# Reading a nanobody interface on a KilA-N/APSES-type DNA-binding domain

The target is a KilA N-terminal/APSES-type helix-turn-helix DNA-binding domain-containing protein from Cyanobacteriota. The binder is a 121-residue nanobody (VHH). Every structure and every binding outcome described here is a computational prediction, not an experimental measurement. Residues are numbered sequentially along each chain.

Target sequence: MDLDIPLHLILAAMSDEGGMFKKTSAADFCARWTLDKKGVAIDQRGYREASKALLSELTGYQTTSTNIWLSDRERTPELVEKYLTLVDLVWMAEKLKEKAVDDSAKDM

Starting binder sequence: QVQLVESGGGSVQAGGSLRLSCAASGYNFEKYVIAWFRQAPGKGDERVAVIQGYPGSTNYADSVKGRFTISQDNAKNTVYLQMNSLKPEDTALYYCASIHISSASGEWDNWGQGTQVTVSS

Backbone model:
Amino acid sequence: MDLDIPLHLILAAMSDEGGMFKKTSAADFCARWTLDKKGVAIDQRGYREASKALLSELTGYQTTSTNIWLSDRERTPELVEKYLTLVDLVWMAEKLKEKAVDDSAKDM
Amino acid sequence: QVQLVESGGGSVQAGGSLRLSCAASGYNFEKYVIAWFRQAPGKGDERVAVIQGYPGSTNYADSVKGRFTISQDNAKNTVYLQMNSLKPEDTALYYCASIHISSASGEWDNWGQGTQVTVSS
Repeated sequence: MDLDIPLHLILAAMSDEGGMFKKTSAADFCARWTLDKKGVAIDQRGYREASKALLSELTGYQTTSTNIWLSDRERTPELVEKYLTLVDLVWMAEKLKEKAVDDSAKDM
Repeated sequence: QVQLVESGGGSVQAGGSLRLSCAASGYNFEKYVIAWFRQAPGKGDERVAVIQGYPGSTNYADSVKGRFTISQDNAKNTVYLQMNSLKPEDTALYYCASIHISSASGEWDNWGQGTQVTVSS
């Protein structure tokens, strides 16, 4: 399977008022990606610290801010949520492309 | 409500292979983490493999790395554990469990009944 997501579709999905995709919370984003990027599953000791670090690396904010976002979505800047939503889409597109290559190798 | 049913267990000689299946119902793979656990006689539970349904990332216990592979077929709502190069020490009751990604506790909240794997020397 060739999955190629054109950039203009990603940008359209992130458009203002017409955003047809729900913005992710920081907590939901980390629940999807901390294992993949930090090797720490949601049930493991250190999950919250790994998630705070992941968000800090992506956004440039200190972990004191990213800690707040994980606990209090209302204190999470909307621009941060939009950015994380774009990252989620890009990372998922990369994962699906990698899976399509792996599945082709398994077929022969 | 998530229900988990394991299958594929059995007896095999050391060095052999088995593939376990964990069939899930009431399950949206994007919202759940699935893991395989095992319990050998006289030992506590060990989480041997975990898969994050979205984006499909995996993690393994050191005792099984390179020998076991967890995977998912989202169209069938099924998670697999491919077990290669089996050793007598792998003999255990194998069961799967799930956790919803929104769970605040990080505790596994649905468990299967398990399927027995016996590896003879």

The site on the target combines helix and loop. The helical part includes Asp28, Ala31, Arg32, Trp33, Leu35, Asp36, Asp88, Met92 and Lys95. The loop part includes Gly39, Ala41, Ile42, Asp43 and Gln44. It therefore offers greasy patches, an aromatic ring and charges of both signs.

In the starting model, CDR2 covers the helices. Binder Tyr54 packs against target Arg32, Trp33, Asp88 and Met92 and hydrogen-bonds to Asp88, while Pro55 rests on Arg32, Trp33 and Lys95. Binder Ser57 hydrogen-bonds to target Asp36, and Gln52 to the backbone of Ala31. On the loop side, framework Arg47 forms a salt bridge with target Asp43, which also meets Trp108 of CDR3. Binder Lys31, in CDR1, lies close to target Arg32, a like charge.

## CDR3 beside target Asp43

The first variant carries Ser103Asp/Trp108Tyr, both in CDR3. The modelled interface improves, and both substitutions enter the parent sequence. Tyr108 keeps the hydrogen bond and the packing that Trp108 makes with target Asp43, and Asp103 only grazes target Ile42. Such similar contacts do not explain the gain, and the two changes are not separated.

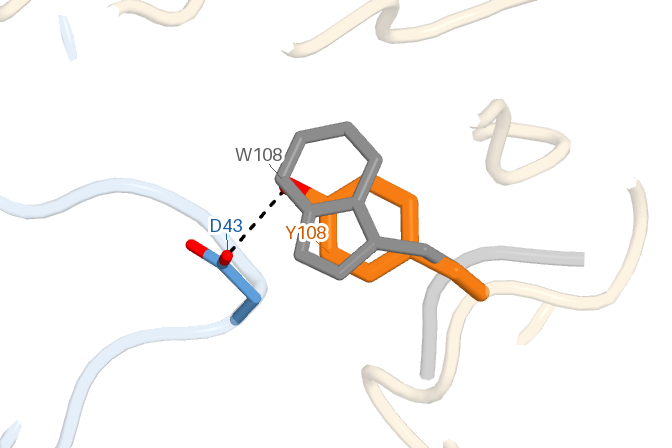
Binder Trp108Tyr, old side chain gray and new one orange, with target Asp43 in blue. Throughout, dashed lines are the polar contacts of just the one model drawn; the text goes by what most predictions agree on, which may be fewer bonds.

The next variant changes one residue, Tyr108Ser. The modelled interface deteriorates sharply, and Tyr108 stays. The model no longer settles on a reliable placement, so there are no new contacts to read. A likely reason is size: serine keeps a hydroxyl but loses the aromatic ring that packs on target Asp43.

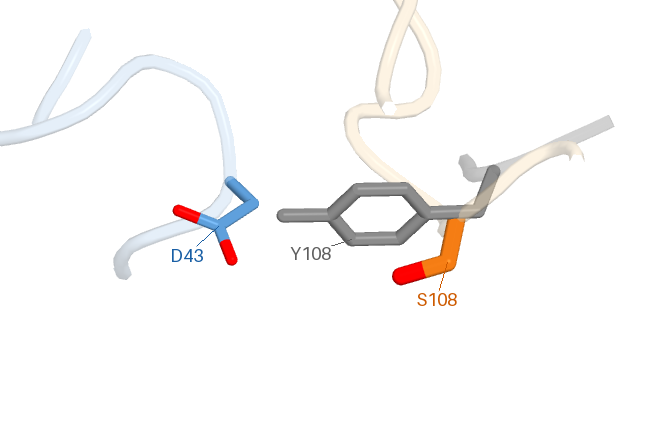
Binder Tyr108Ser beside target Asp43.

## CDR2 over the target helices

Pro55Arg/Thr58Tyr puts two larger side chains into CDR2. The modelled interface deteriorates, and the parent sequence is unchanged. Arg55 touches only target Lys95, where Pro55 also covers Arg32 and Trp33. Nearby, binder Tyr54 loses its contacts with target Arg32 and Asp88, while Tyr58 still only brushes Leu35. Placing a positive charge against Lys95 probably doesn't help, though Thr58Tyr may share the blame.

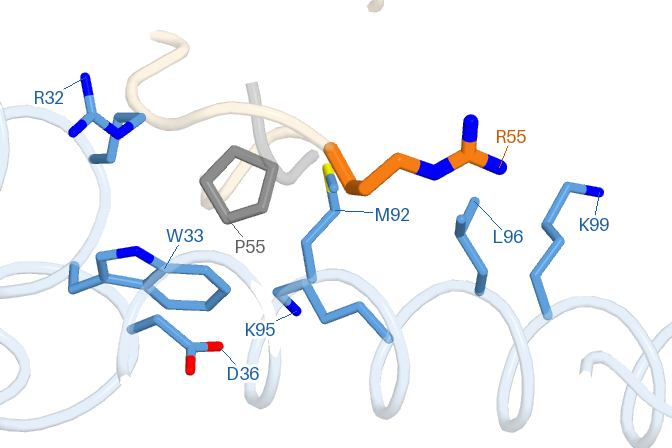
Binder Pro55Arg, with target Arg32, Trp33, Asp36, Met92, Lys95, Leu96 and Lys99.

Gly56Asp, alone, tests an acidic side chain at the neighboring position. Here too the modelled interface deteriorates, and Gly56 is retained. Asp56 makes only marginal contact with target Lys99, so the opposite charges seem to gain little from each other. Binder Gln52 picks up a hydrogen bond to the backbone of target Arg32, but Asn59 gives up its packing on Leu35.

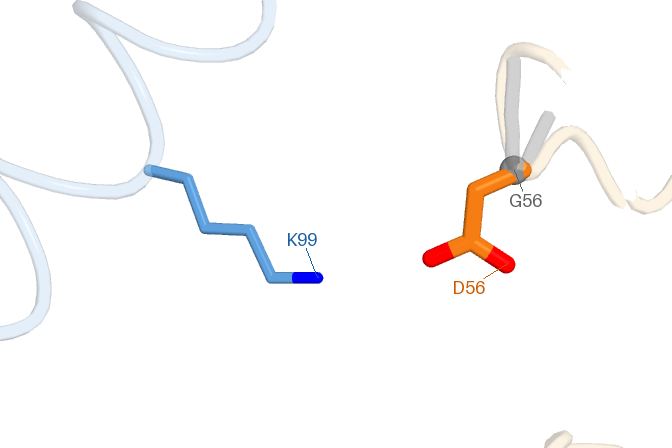
Binder Gly56Asp, with target Lys99.

Pro55Trp/Ile101Tyr places a large aromatic residue in CDR2 and another in CDR3. The modelled interface deteriorates by a wide margin, and neither substitution is kept. In the parent sequence, Pro55 packs on target Arg32, Trp33 and Lys95, and Ile101 on Ala31. The variant yields no dependable arrangement. Added bulk may be the difficulty, but the pair cannot show which residue causes it.

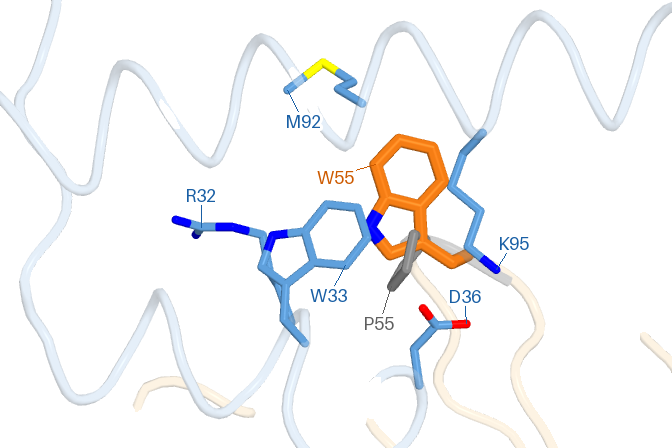
Binder Pro55Trp, with target Arg32, Trp33, Asp36, Met92 and Lys95.

## Position 108 and the CDR2 loop

Tyr108Met, a single substitution, swaps the aromatic ring for a flexible, greasy chain. The modelled interface deteriorates, though less than with serine, and Tyr108 remains. Met108 still packs on target Asp43 but has no hydrogen bond to it, as expected of a side chain without a hydroxyl. New hydrogen bonds from binder Arg47 to target Gln44 and from Gln52 to the Arg32 backbone do not make up the difference. Binder Tyr54 also loses its contacts with target Asp88.

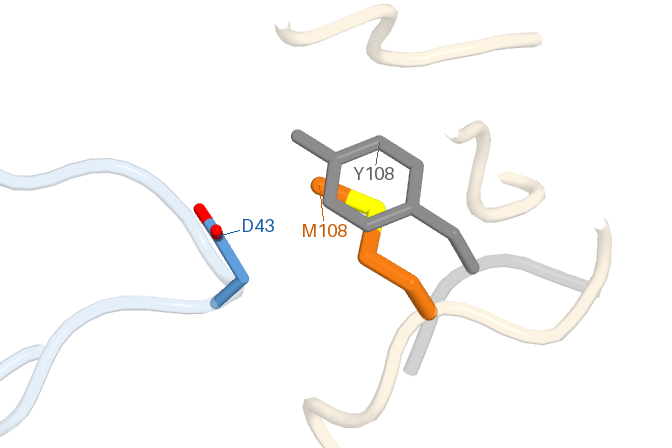
Binder Tyr108Met beside target Asp43.

Ser57Asn/Gly106Asn alters one CDR2 and one CDR3 position. The modelled interface deteriorates, and both original residues stay. Yet Asn57 preserves the packing on target Leu35 and Asp36 and the hydrogen bond to Asp36, while Asn106 and binder Val33 both gain packing on Ile42. The contacts do not account for the decline, and neither substitution can be singled out.

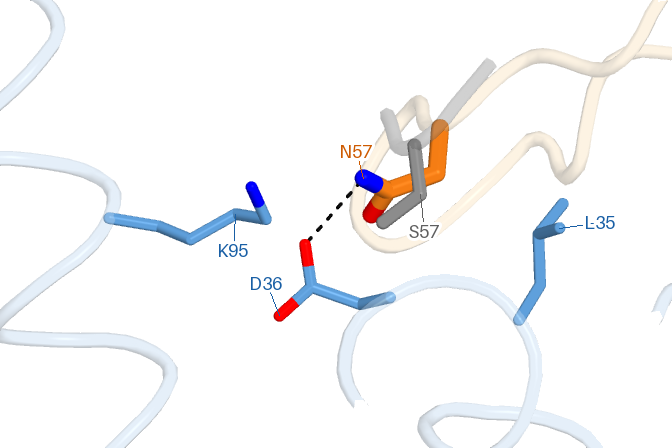
Binder Ser57Asn, with target Leu35, Asp36 and Lys95.

Pro55Leu/Gly106Asn pairs the same CDR3 change with a greasy residue at 55. This time the modelled interface holds about level, so the parent sequence stands. The binder shifts: Leu55 packs on target Met92, Lys95 and Leu96, and Lys31 forms a salt bridge with Asp28. Against that, binder Tyr54 loses Arg32 and Asp88. Gains and losses plausibly offset each other.

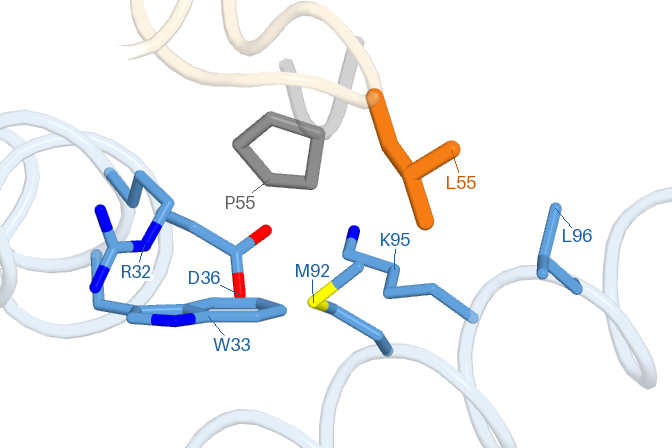
Binder Pro55Leu, with target Arg32, Trp33, Asp36, Met92, Lys95 and Leu96.

Gly56Ala/Ile101Leu makes two modest changes in size or shape. The modelled interface deteriorates, and neither is adopted. Leu101 still packs on target Ala31, and Ala56 barely reaches Lys95, much like the glycine. The visible losses lie elsewhere: binder Ser57 drops its hydrogen bond and packing with target Asp36, and Tyr54 its packing on Asp88. The pair leaves the cause open.

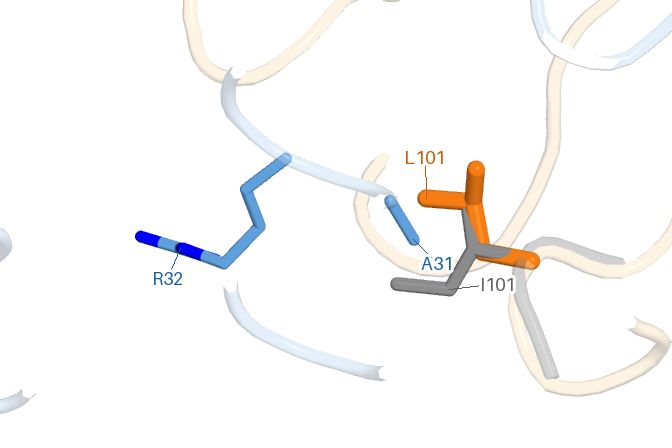
Binder Ile101Leu, with target Ala31 and Arg32.

Ser57Tyr/Tyr108Arg changes one residue in CDR2 and one in CDR3. The modelled interface deteriorates severely, and the parent sequence is kept. There is no trustworthy pose to inspect. At 57, a small side chain bonded to target Asp36 becomes a bulky one; at 108, a ring becomes a positive charge, which might have been expected to suit Asp43. The result cannot be assigned to either change.

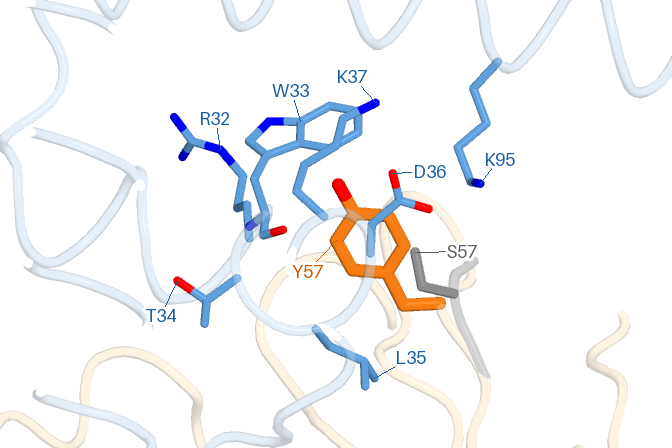
Binder Ser57Tyr laid onto the earlier design's pose, with target Arg32, Trp33, Thr34, Leu35, Asp36, Lys37 and Lys95.

Pro55Tyr/Gly56Ala sets a second tyrosine next to Tyr54. The modelled interface deteriorates, and Pro55 and Gly56 stay. The binder moves, and Tyr55 takes up packing on target Arg32, Trp33, Asp88 and Met92, plus a hydrogen bond to Asp88. Tyr54 meanwhile loses Asp88 and Met92. The new tyrosine thus appears largely to replace its neighbor's contacts rather than add to them.

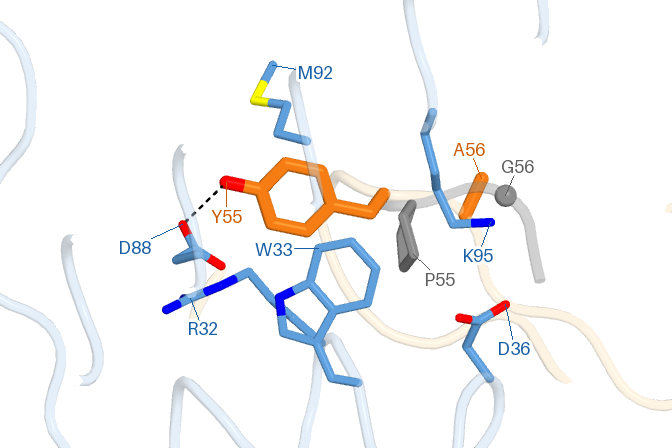
Binder Pro55Tyr/Gly56Ala, with target Arg32, Trp33, Asp36, Asp88, Met92 and Lys95.

## CDR1 and CDR3 around target Arg32 and Ile42

Lys31Asp/Gly106Leu reverses a charge in CDR1 and adds a greasy side chain in CDR3. The modelled interface improves, and both substitutions join the parent sequence. Asp31 forms a salt bridge with target Arg32, where the lysine has no steady contact. Leu106 packs on target Ile42 and Tyr47, which glycine, having no side chain, only skims or misses. Opposite charge and added greasy contact both plausibly help, but their shares are unknown.

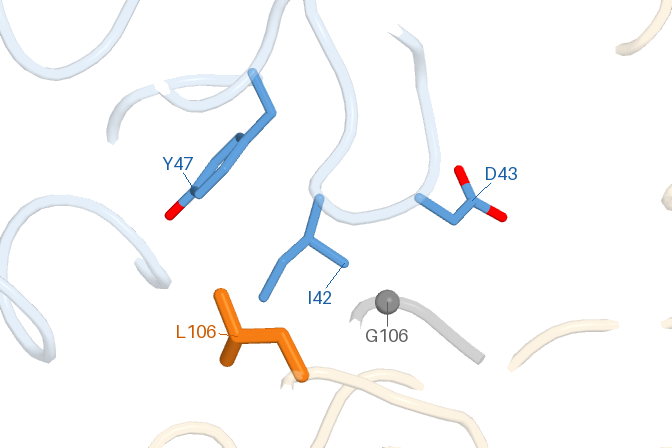
Binder Gly106Leu, with target Ile42, Asp43 and Tyr47.

## CDR2 and CDR3 together

Pro55Thr is a single substitution in CDR2. The modelled interface improves by a large margin, and Thr55 is carried forward. The contacts suggest no such gain: Thr55 keeps target Trp33 and Lys95 but loses Arg32, Asp31 no longer holds its salt bridge with Arg32, and binder Asn59 leaves Leu35. Threonine is small and polar, but the contacts do not show why it does so well.

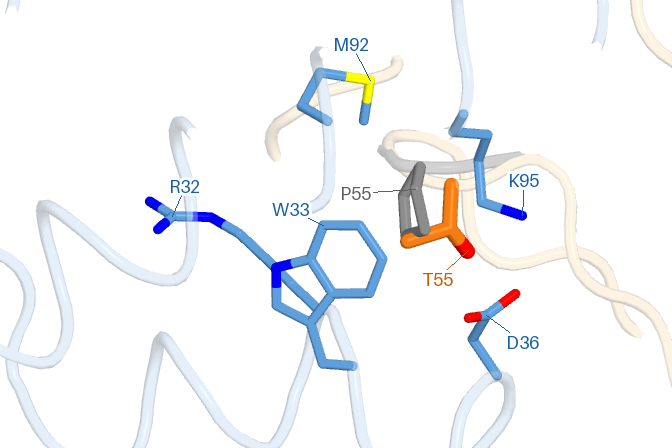
Binder Pro55Thr, with target Arg32, Trp33, Asp36, Met92 and Lys95.

Asn59Leu/Tyr108Gly is built on that new parent. The modelled interface deteriorates drastically, and neither substitution is retained. In the parent, Asn59 packs on target Ala41 and Tyr108 still contacts Asp43; the variant gives no reliable pose. Glycine removes the whole tyrosine side chain, a likely contributor, while the effect of Leu59 remains hidden.

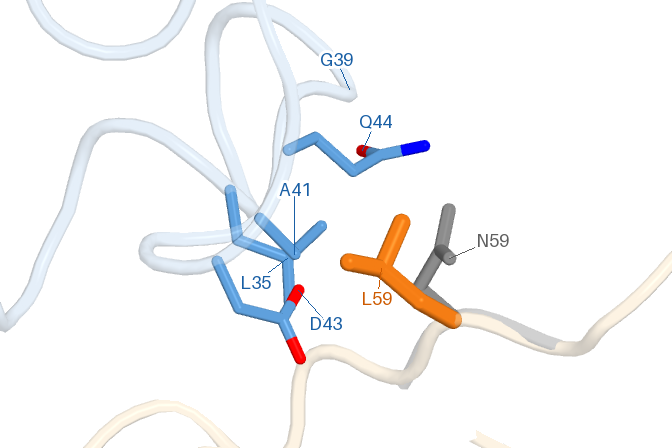
Binder Asn59Leu laid onto the earlier design's pose, with target Leu35, Gly39, Ala41, Asp43 and Gln44.

Thr55Asn/Tyr108Trp brings back the starting tryptophan at 108 and tries another small polar residue at 55. The modelled interface deteriorates heavily, so Thr55 and Tyr108 stay. No confident contacts remain to compare. Because Trp108 is accommodated in the starting model, its aromatic character alone is not an obvious fault; the pair does not reveal what fails.

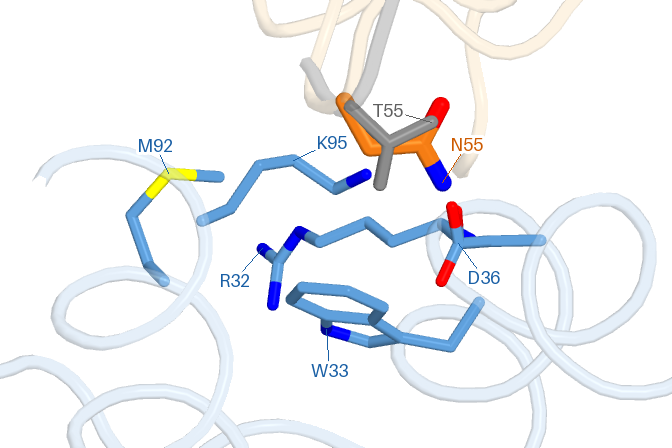
Binder Thr55Asn laid onto the earlier design's pose, with target Arg32, Trp33, Asp36, Met92 and Lys95.

Tyr108Thr isolates position 108 once more. The modelled interface deteriorates greatly, and the tyrosine is kept. The predicted placement is again unreliable. Like serine, threonine has a hydroxyl but no ring, which suggests that a hydroxyl by itself is not enough beside target Asp43.

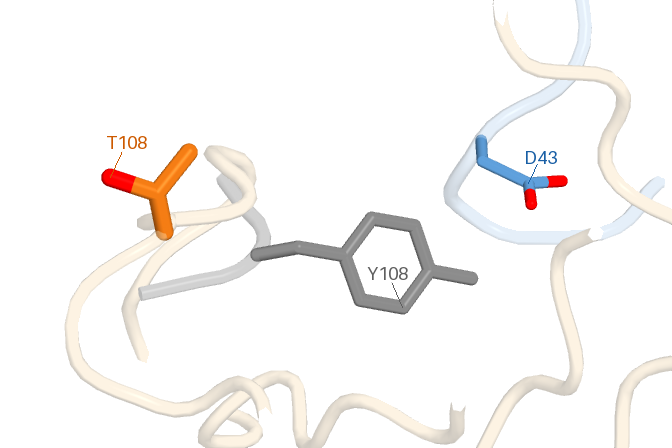
Binder Tyr108Thr laid onto the earlier design's pose, with target Asp43.

Gln52Leu/Tyr108Gly removes polarity in CDR2 and a side chain in CDR3. The modelled interface deteriorates markedly, and the parent sequence is unchanged. Gln52 hydrogen-bonds to the backbone of target Ala31 and packs on Arg32; leucine cannot make that side-chain hydrogen bond. With Tyr108 also gone and no dependable pose, the cost of Leu52 cannot be isolated.

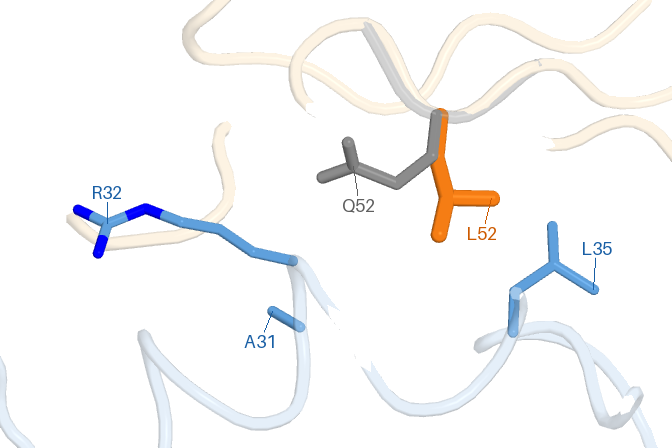
Binder Gln52Leu laid onto the earlier design's pose, with target Ala31, Arg32 and Leu35.

Tyr54Val/Tyr108His replaces two contact tyrosines. The modelled interface deteriorates profoundly, and both tyrosines stay. Valine is smaller and cannot hydrogen-bond to target Asp88 through its side chain, which may matter. Histidine is aromatic but lacks the phenol. The model offers no firm pose with which to separate them.

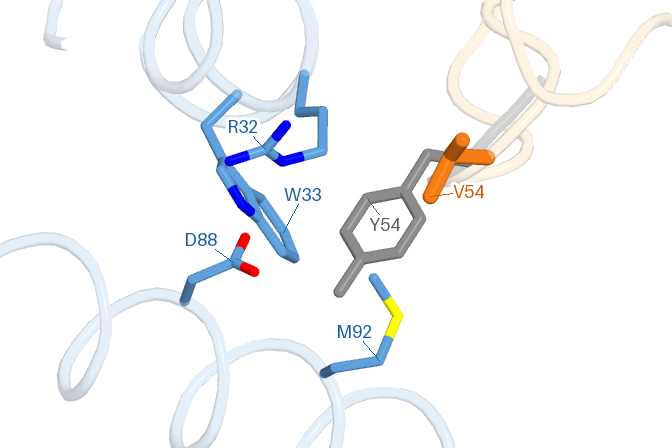
Binder Tyr54Val, with target Arg32, Trp33, Asp88 and Met92.

Gly53Leu/Leu106Gly adds a greasy residue in CDR2 and returns 106 to glycine. The modelled interface is essentially unchanged, so Gly53 and Leu106 remain. Leu53 finds no steady target contact, and Gly106 only skims Ile42 and Asp43. Binder Asp31 regains its salt bridge with target Arg32, while Asn59 loses Ala41. These changes may balance out.

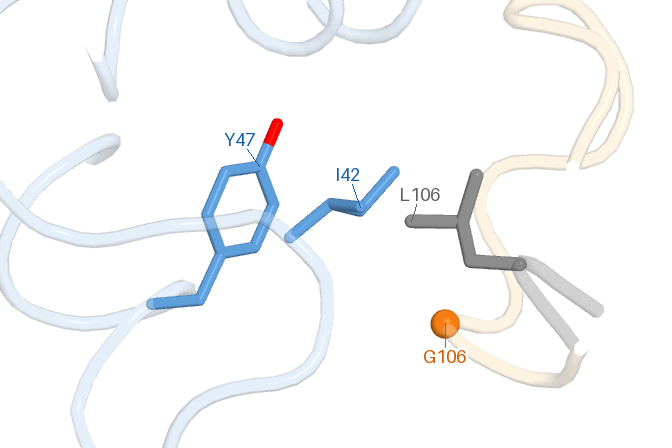
Binder Leu106Gly, with target Ile42 and Tyr47.

## The complete interface

The best design overall is the parent sequence that emerges from Pro55Thr. It differs from the start by Lys31Asp, Pro55Thr, Ser103Asp, Gly106Leu and Trp108Tyr, and its modelled interface is far better than the starting one.

Final binder sequence: QVQLVESGGGSVQAGGSLRLSCAASGYNFEDYVIAWFRQAPGKGDERVAVIQGYTGSTNYADSVKGRFTISQDNAKNTVYLQMNSLKPEDTALYYCASIHISDASLEYDNWGQGTQVTVSS

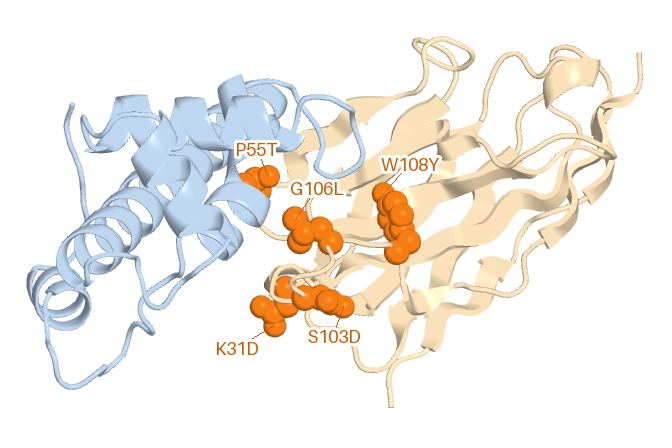
The whole final complex, target pale blue and binder pale orange, with the side chains that differ from the start as orange spheres.

## What this target wants from a binder

Position 108 gives the clearest lesson. The predictions favor tyrosine, which both packs on and hydrogen-bonds to target Asp43. Serine and threonine are each predicted to be far worse alone, and methionine moderately worse. Glycine, arginine, histidine and a return to tryptophan appear only in poor pairs, so their individual costs are uncertain.

At position 55, over target Trp33 and Lys95, the predictions favor threonine, a small polar residue. Arginine, tryptophan, tyrosine and asparagine all occur in losing pairs, and leucine in a level one. Caution about bulk or positive charge here is reasonable, but not proven.

Next door, the predictions favor keeping glycine at 56: aspartate is worse alone, and alanine appears in two losing pairs. Tyr54 looks worth preserving for its broad contact with target Arg32, Trp33, Asp88 and Met92, as do Gln52 for the Ala31 backbone, serine at 57 for Asp36, and Asn59 beside Ala41. Their replacements were tried only in pairs, so this advice rests partly on the contacts.

Around target Ile42, Ala31 and Arg32, the modelled contacts favor greasy side chains at Val33, Ile99 and Ile101. Leu106 fits the same pattern, but its worth is unsettled, since the pair returning it to glycine holds level. Asp31 suits Arg32 by charge, yet its salt bridge is absent from the final model, so it looks helpful rather than essential. Arg47, never varied, supplies the matching positive charge for Asp43.

Above all, avoid judging a substitution by how many contacts it makes: the largest predicted gain comes with contacts lost, and some variants that add contacts do worse.